A binder for this site on a TetR-family bacterial regulatory protein from Stappiaceae has to deal with two kinds of chemistry at once. The mostly helical surface presents alanine, glycine and proline, which offer little to grip, among acidic side chains that are costly to pull out of water without a polar partner.

Target sequence: MNAPIADTEAKILDLAETLIRQNGYNGFSFRDIASGVGVKSSSVHYYFPTKADLGARVAKRYTDQFMETLGDPGSPEITAEGPVGRLSTVFAAALGQDGQMCLCGVLAAESAGLPAAVVEEARTFFNRTAFWLKTGLKNSALGRDFSDTDLEKQSFAILAQLEGAMLIARVQGQPGWFDDLTSKLSADITK

Starting design, a helical minibinder of 90 residues: MEDYIEKGLKLLKKLGIFKKRPEVFKRMKKLLKEKGLKDPSDIFYFFRLARKLYYRAEENGESDEELIKKIEKAFEEVLKEEKKRAKKKR

This is the structural model for those sequences.
């Protein structure tokens, strides 16, 4: 196979991610994808036999890219920035640049109506992100004395607050609110 | 020693922050390279301030010139506080 085939698959994934983040999982069709990429619907089905296959692949790729952007929670730069600070920056960028939600936040909100494979990938996103945050907090001087269970609870609580801040800032039309709504998370982790 | 300024600039670029204002990014990069910050936590704090100022400028339709003036002011305040802490530690 050659670069043109891989380019078409990547274009399908790119557009599907954008449409899910803008309109939700149920807000697009394979026809919308085919039209936007400039291919026949049968070509979309060739790469992704079902919408569930496409959705699961989009969510998995988003998670892998999100984790890559976050980086190693034990690295010196994340220690210096703070793991909450890094995570907040990545969320703020999504909201500020495109007015878009976290992909997996959108999927979680719609989960009752989604295929199981898509829900599983969204669940994996939150589990991997919370684990990343717990690992970074455990490496910090402030978090070193807390149990794994306490750090896990704090990591999910922080993640929930970041997702909630995105929702509120977006619907209020004030992306700058995200940083205001989350400014205390970095300061209050241990108290 | 890690180059936290370059790491922070690379992250901003990867995330598309300042994408619509390449001249502001260029001016901020020049400022950091000419004057610098020594404490890694101050470097990342400055980047957080700069990002916040960028998004507010997008919301409010501020010019590149207005935004860079605010970024420069934020940088000087962070640098001032960094130097103040260094003197207090002797």
């Amino acid at each position: 196979m050659n670069a043109p085939i891989a380019d078409t698959e990547a274009k399908i994934l790119d557009l599907a991610e954008t449409l899910i983040r803008q309109n939700g999982y149920n807000g697009f069709s394979f026809r919308d994808i085919a039209s936007g990429v400039g291919v026949k619907s049968s070509s979309v089905h060739y790469y992704f036999p079902t919408k569930a296959d496409l959705g699961a692949r989009v969510a998995k790729r988003y998670t892998d890219q999100f984790m890559e952007t976050l980086g190693d929670p034990g690295s010196p730069e994340i220690t210096a920035e703070g793991p909450v600070g890094r995570l907040s920056t990545v969320f703020a960028a999504a909201l500020g640049q495109d007015g878009q939600m976290c992909l997996c936040g959108v999927l979680a909100a719609e989960s009752a109506g989604l295929p199981a494979a898509v829900v599983e990938e969204a669940r994996t996103f939150f589990n991997r992100t919370a684990f990343w945050l717990k690992t970074g907090l455990k490496n910090s001087a402030l978090g070193r004395d807390f149990s794994d269970t306490d750090l896990e609870k704090q990591s999910f609580a922080i993640l929930a607050q970041l997702e909630g801040a995105m929702l509120i800032a977006r619907v209020q039309g004030q992306p700058g609110w995200f940083d205001d709504l989350t400014s205390k998370l970095s300061a209050d982790i241990t108290k | 020693m890690e180059d936290y300024i370059e790491k922070g600039l690379k992250l901003l670029k990867k995330l598309g922050i300042f994408k619509k204002r390449p001249e502001v990014f260029k001016r901020m990069k020049k400022l950091l390279k000419e004057k610098g910050l020594k404490d890694p936590s101050d470097i990342f704090y400055f980047f957080r301030l700069a990002r916040k100022l960028y998004y507010r400028a997008e919301e409010n339709g501020e010019s590149d010139e207005e935004l860079i003036k605010k970024i420069e002011k934020a940088f000087e305040e962070v640098l001032k506080e960094e130097k103040k802490r260094a003197k207090k530690k002797r």

All structures and binding outcomes here are computed, with no measurements behind them. Each variant is built on and compared with the baseline, the best design so far. Mutated positions always belong to the binder.

## Variant 1: Gly16 and Lys52

The binder bearing alanine in place of Gly16 and aspartate in place of Lys52 is predicted to engage the target far less tightly than the baseline does. Gly16 lies in a loop, grazing target Gln97, while Lys52 on helix 3 forms a salt bridge with target Asp180. The variant cannot be placed reliably. Repulsion between the two aspartates is a likely cause, though the loop may also need glycine's flexibility.

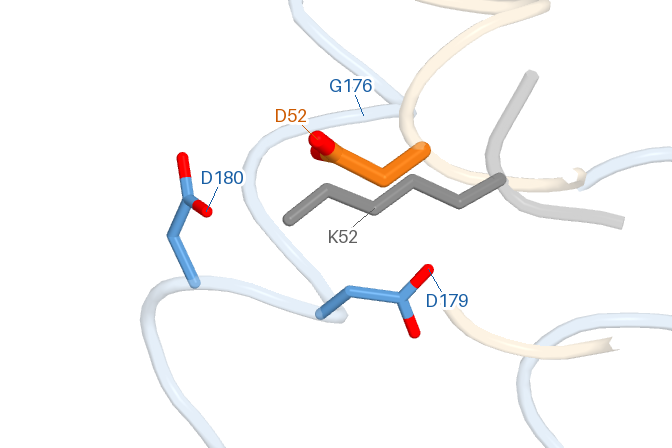
Aspartate (new, orange) in place of Lys52 (old, gray), with target Gly176, Asp179 and Asp180 in blue. Throughout, dashed lines are the polar contacts of just the one model drawn; some don't hold up in repeat predictions, and the text doesn't count them.

## Variant 2: Ile17 and Phe44

Threonine in place of Ile17, with lysine in place of Phe44, seems highly unfavorable to modelled binding. In the baseline, loop residue Ile17 rests on target Ala93, and Phe44 on helix 3 covers target Glu77, Ala80 and Glu81. No dependable complex emerges, perhaps because two nonpolar contacts turn polar together.

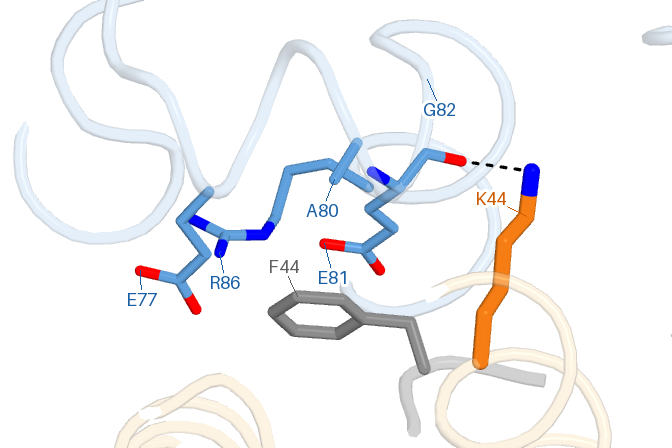
Lysine in place of Phe44, near target Glu77, Ala80 and Glu81.

## Variant 3: Phe44 and Tyr55

Within the binder, lysine in place of Phe44 and valine in place of Tyr55 sharply decrease predicted affinity. Helix 3 gives up both the ring over target Ala80 and the ring against target Gly96, and the binding mode becomes uncertain. Lysine might look suited to the nearby target glutamates, but any attraction apparently fails to cover the lost packing.

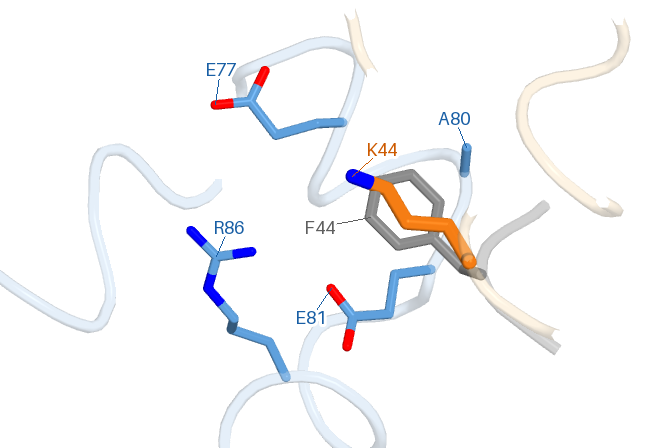
Lysine in place of Phe44, with target Glu77, Ala80, Glu81 and Arg86.

## Variant 4: Lys14, Leu15 and Phe44

With histidine in place of Lys14, asparagine in place of Leu15 and tyrosine in place of Phe44, the binder is expected to hold the target much more loosely. On the baseline's helix 1, Lys14 meets target Thr69 and Leu15 meets target Val90 and Ala93. The variant has no trustworthy placement. Burying an amide at position 15 or a hydroxyl at 44 could be costly, but the three effects cannot be separated.

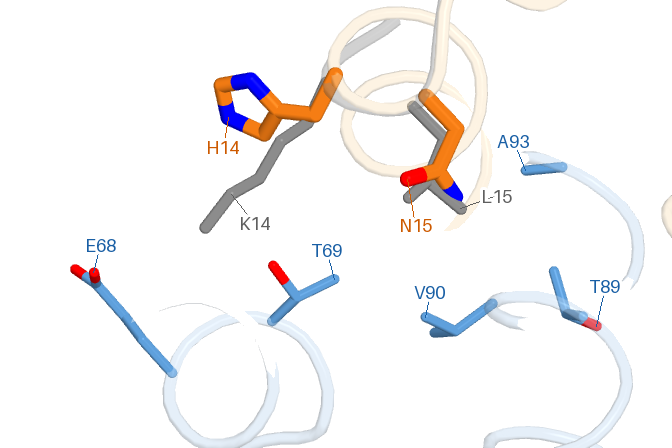
Asparagine in place of Leu15 and histidine in place of Lys14, overlaid on the baseline pose near target Thr69, Val90 and Ala93.

## Variant 5: Tyr4, Phe44 and Glu59

Isoleucine in place of Tyr4, lysine in place of Phe44 and methionine in place of Glu59 together appear very unfavorable to predicted binding. Beforehand, Tyr4 lies against target Pro76 and Glu77, and Glu59 against target Pro175; afterwards, no contacts can be assigned with confidence. Every variant with Lys44 has fared badly, which casts suspicion on it, although it never appears alone.

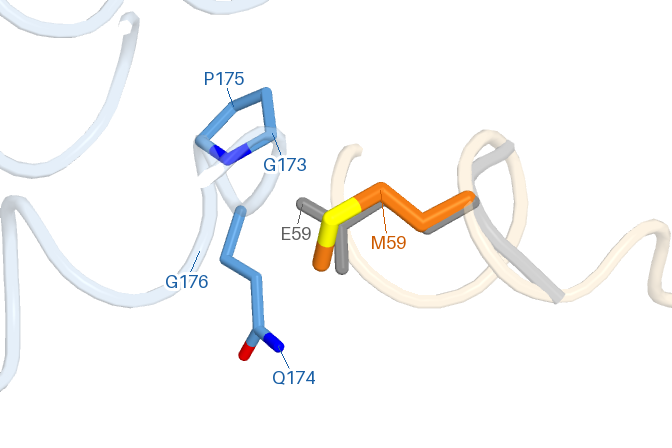
Methionine in place of Glu59, overlaid on the baseline pose near target Gln174, Pro175 and Gly176.

## Variant 6: Glu59 and Lys83

Glutamine in place of Glu59 and arginine in place of Lys83 leave computed affinity about the same, and neither is kept. Gln59, on helix 3, preserves the hydrogen bond to the backbone of target Gly176, but moves its packing from target Pro175 to Gln174, where it also hydrogen-bonds. The trade looks even. Position 83, on helix 4, has no lasting contact in either form.

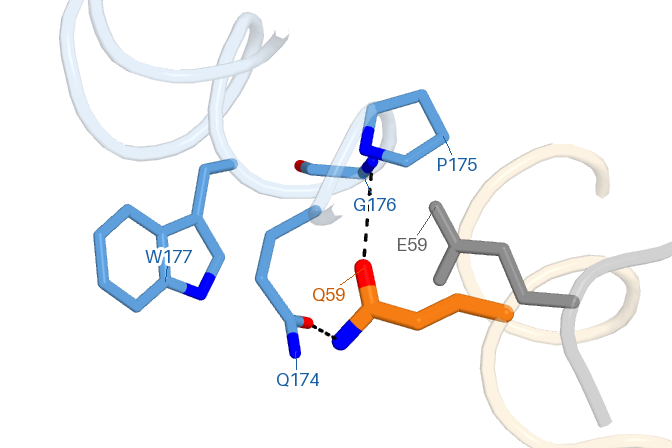
Glutamine in place of Glu59, beside target Gln174, Pro175 and Gly176.

## Variant 7: Leu11, Phe44 and Tyr54

The binder bearing phenylalanine in place of Leu11, tryptophan in place of Phe44 and methionine in place of Tyr54 is predicted to bind about as tightly as the baseline, which stays. Where Leu11 on helix 1 reaches only target Arg86, Phe11 adds target Thr69 and Thr89. Trp44, however, keeps only target Glu81, so a gain and a loss may cancel. Position 54 remains off the interface.

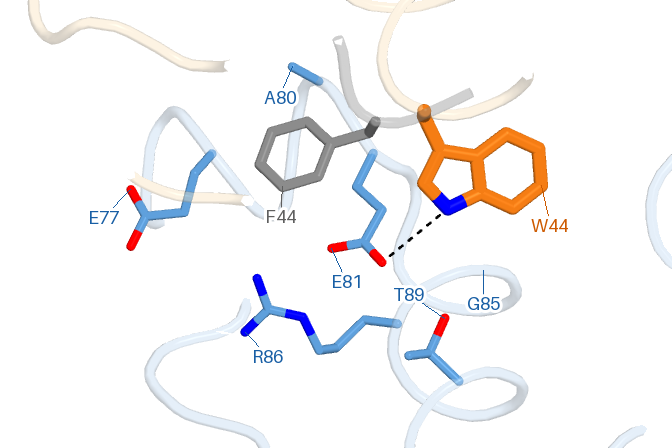
Tryptophan in place of Phe44, with target Glu77, Ala80 and Glu81.

## Variant 8: Glu2 and Lys52

Leucine in place of Glu2, with asparagine in place of Lys52, seems inconsequential for modelled binding, and the pair is dropped. Leu2 removes a negative charge near target Glu77 and touches target Pro76. Asn52 exchanges the salt bridge to target Asp180 for a hydrogen bond to the backbone of target Gly176. Binder Lys7 also loses its salt bridge, so lost ion pairs may offset the relief from repulsion.

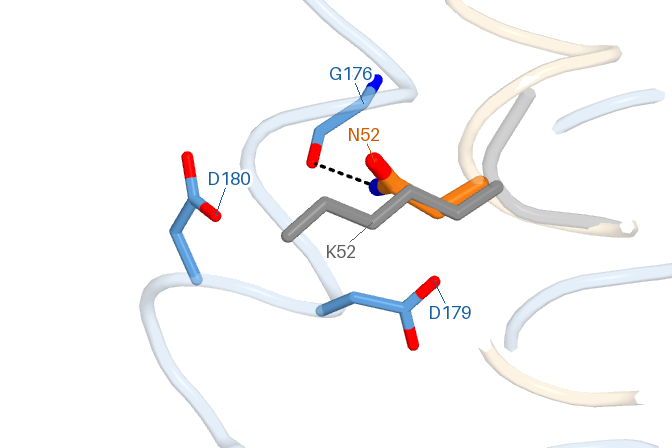
Asparagine in place of Lys52, near target Gly176, Asp179 and Asp180.

## Variant 9: Met1 and Glu59

Asparagine in place of Met1 and valine in place of Glu59 increase the binder's predicted affinity, and both enter the baseline. Position 1 makes no stable contact before or after. Val59 gives up the hydrogen bond to target Gly176 but stays against target Pro175. Binder Lys52 and Tyr55 now settle onto target Gly176, and binder Arg48 hydrogen-bonds to target Ser186. A compact nonpolar group plausibly suits the proline ring while removing negative charge near an acidic region.

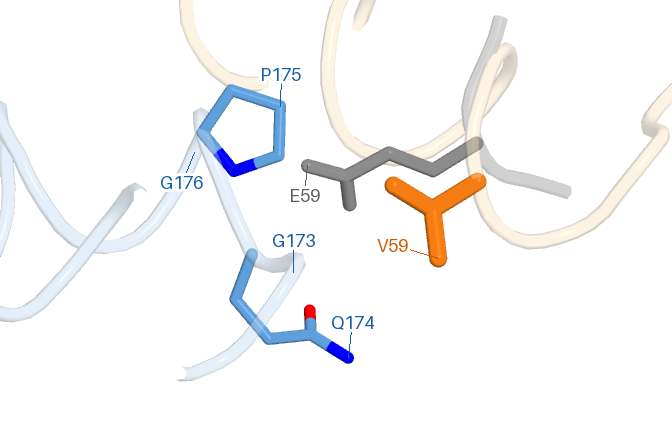
Valine in place of Glu59, beside target Pro175 and Gly176.

## Variant 10: Leu15 and Ser41

With arginine in place of Leu15 and alanine in place of Ser41, the binder is expected to engage far less tightly. Leu15 lies on target Thr89 and Ala93 in this baseline, whereas Ser41 only brushes target Ala80. No convincing bound arrangement is found. A long, charged side chain at a snug nonpolar contact is the likelier culprit.

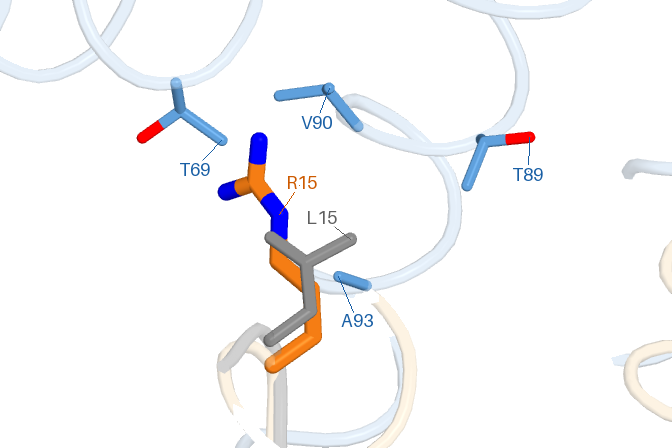
Arginine in place of Leu15, overlaid on the baseline pose near target Thr89, Val90 and Ala93.

## Variant 11: Leu11, Arg56 and Asp64

Phenylalanine in place of Leu11, tyrosine in place of Arg56 and asparagine in place of Asp64 appear favorable to predicted binding, and all are carried forward. Phe11 extends the contact with target Arg86 to Thr69, Thr89 and Val90. On helix 3, Tyr56 replaces the salt bridge to target Asp180 with a hydrogen bond and lays its ring against target Gly176 and Trp177. Position 64 stays clear of the target. Broader aromatic packing probably explains the gain, though neither ring can be credited alone.

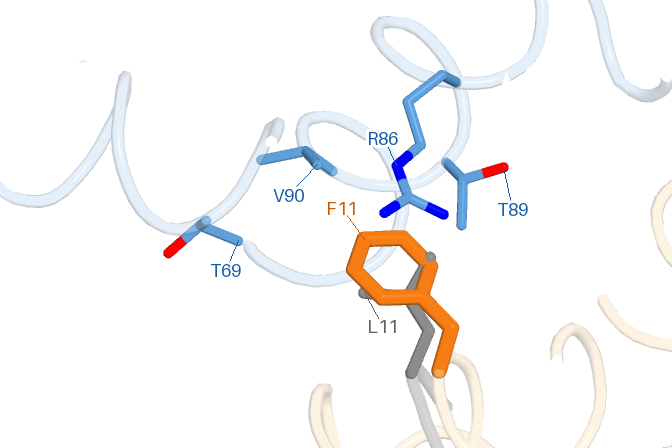
Phenylalanine in place of Leu11, among target Thr69, Arg86, Thr89 and Val90.

## Variant 12: Asp3, Met28 and Ser63

Glutamate in place of Asp3, isoleucine in place of Met28 and leucine in place of Ser63 greatly decrease computed affinity. None of these positions touches the target consistently, yet the binder shifts. Despite some new contacts, its Phe44 slips off target Ala80 and its Arg51 stops packing against target Thr89. The contacts do not reveal why it moves.

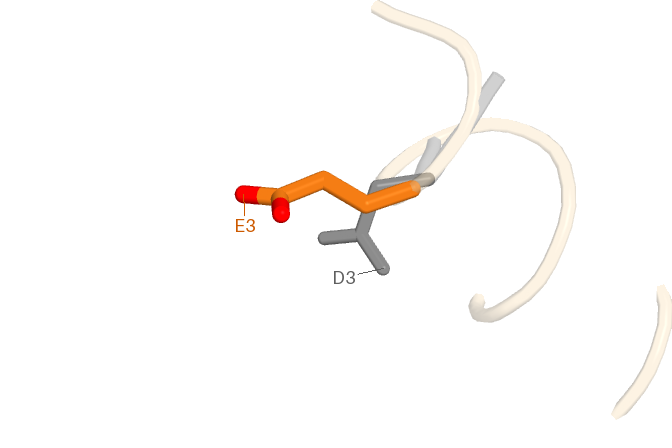
Glutamate in place of Asp3, with no target residue close enough to draw.

## Variant 13: Pro40 and Lys52

The binder bearing tyrosine in place of both Pro40 and Lys52 is predicted to bind much less tightly than the baseline. Tyr40 firms up a faint contact with target Ala80. Tyr52 lies against target Gly176 and Asp180 but cannot form lysine's salt bridge, and binder Tyr56 loses its hold on target Gly176, Trp177 and Asp180. The rings at 52 and 56, one helical turn apart, may compete for space.

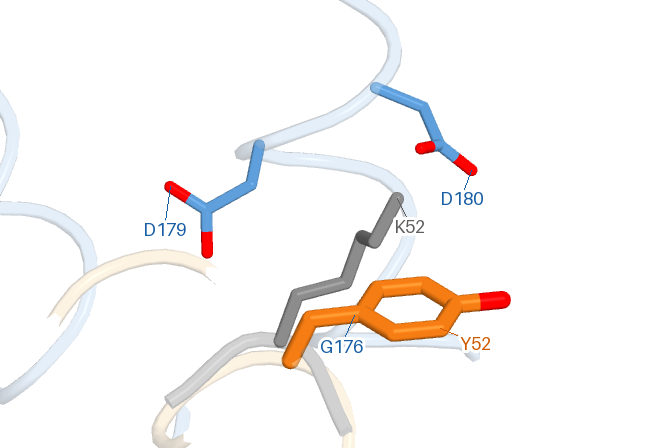
Tyrosine in place of Lys52, near target Gly176, Asp179 and Asp180.

## Variant 14: Tyr55 and Tyr56

Isoleucine in place of Tyr55, with methionine in place of Tyr56, seems strongly unfavorable to modelled binding. Ile55 still covers target Ala92, Gly96 and Pro175, but lacks the hydroxyl that bonds to the Ala92 backbone. Met56 merely skims target Gly176, abandoning target Trp177 and Asp180. Tyrosine's combination of a flat face and a polar tip may be what is missing.

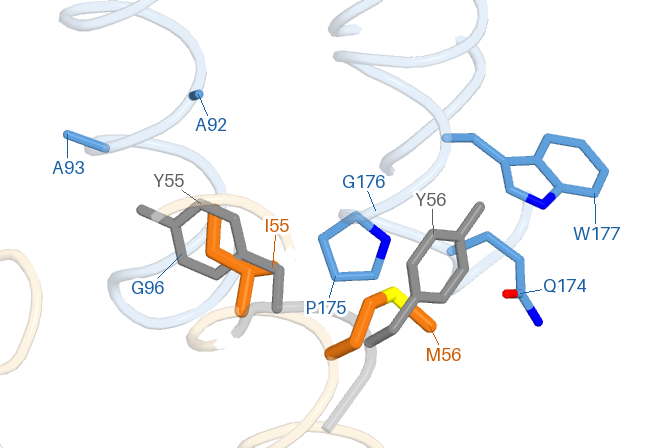
Isoleucine in place of Tyr55 and methionine in place of Tyr56, with target Ala92, Gly96, Pro175, Gly176 and Trp177.

## Variant 15: Ile17 and Tyr55

Leucine in place of Ile17 and methionine in place of Tyr55 hardly alter predicted affinity, so the baseline stands. Leu17 keeps the contact with target Ala93. Met55 loses the hydrogen bond and target Gly96 but lies along target Ala92, Pro175 and Gly176, while binder Lys20 gains a salt bridge to target Asp98. Tyr55 thus looks replaceable, suggesting that the previous loss arises from Met56 or from isoleucine's branched shape.

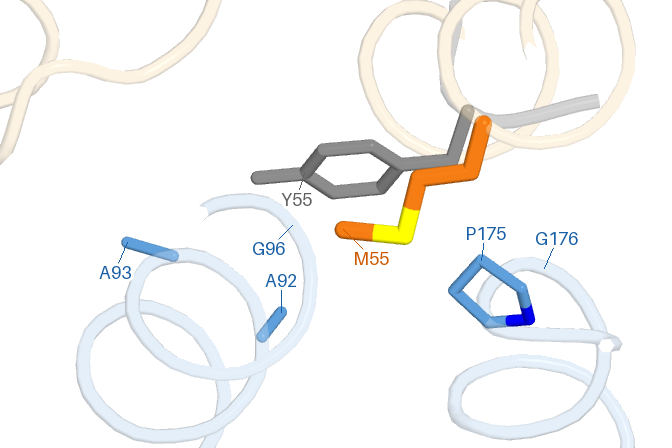
Methionine in place of Tyr55, beside target Ala92, Pro175 and Gly176.

## Variant 16: Leu12 and Lys89

With tyrosine in place of Leu12 and arginine in place of Lys89, the binder is predicted to engage more tightly than the baseline, and both mutations are kept. Leu12 on helix 1 scarcely reaches target Thr89, whereas the larger Tyr12 rests against it. Binder Tyr55 also regains target Gly176. Binder position 89 makes no persistent contact either way, so the new ring is the more probable contributor.

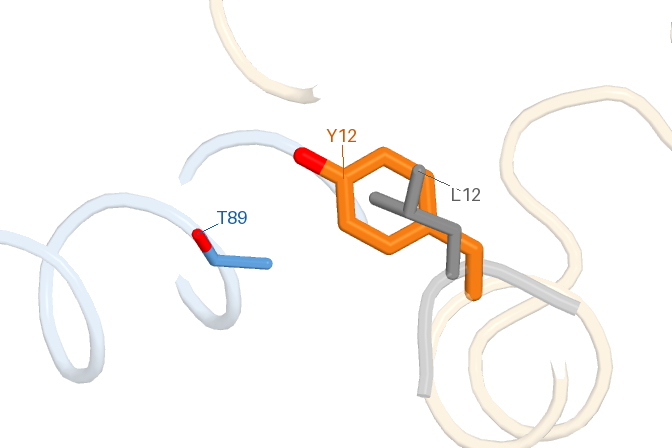
Tyrosine in place of Leu12, next to target Thr89.

## The resulting design

Variant 16 is the best overall, with a confidently modelled interface and far better predicted binding than the start. It carries Asn1, Phe11, Tyr12, Tyr56, Val59, Asn64 and Arg89.

Final sequence: NEDYIEKGLKFYKKLGIFKKRPEVFKRMKKLLKEKGLKDPSDIFYFFRLARKLYYYAEVNGESNEELIKKIEKAFEEVLKEEKKRAKKRR

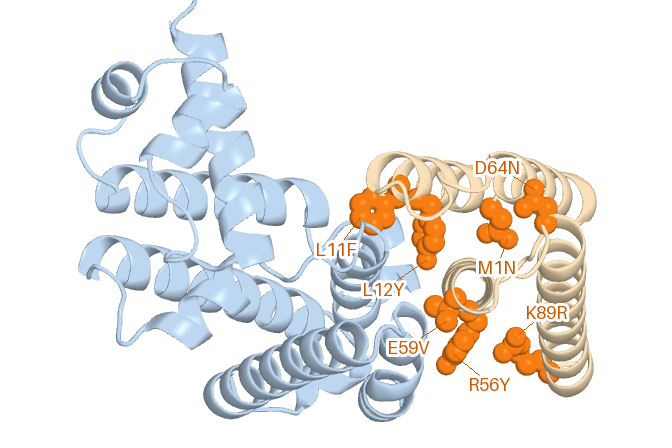
The whole final complex, with the target pale blue, the binder pale orange and side chains that differ from the start as orange spheres.

## What this target wants

On binder helix 1, the predictions favor aromatic side chains at 11 and 12, around target Thr89, followed by aliphatic ones at 15 and loop position 17, over target Ala93. Binder Tyr4 and Lys7 meet target Glu77.

On helix 3, they favor phenylalanine at 44 over target Ala80, tyrosine at 56 against target Gly176 and Trp177, and a small nonpolar residue at 59 on target Pro175. Binder Arg51 and Lys52 pair with target Asp179 and Asp180. Tryptophan at 44, asparagine at 52 and methionine at 55 are tolerated in the combinations tried.

Because the mutations come in groups, the cautions are inferences. The predictions argue against polar or charged residues at binder position 15, lysine at 44, aspartate or tyrosine at 52, and exchanging Tyr56 for methionine. Even mutations away from the interface deserve care, since they can shift the modelled pose.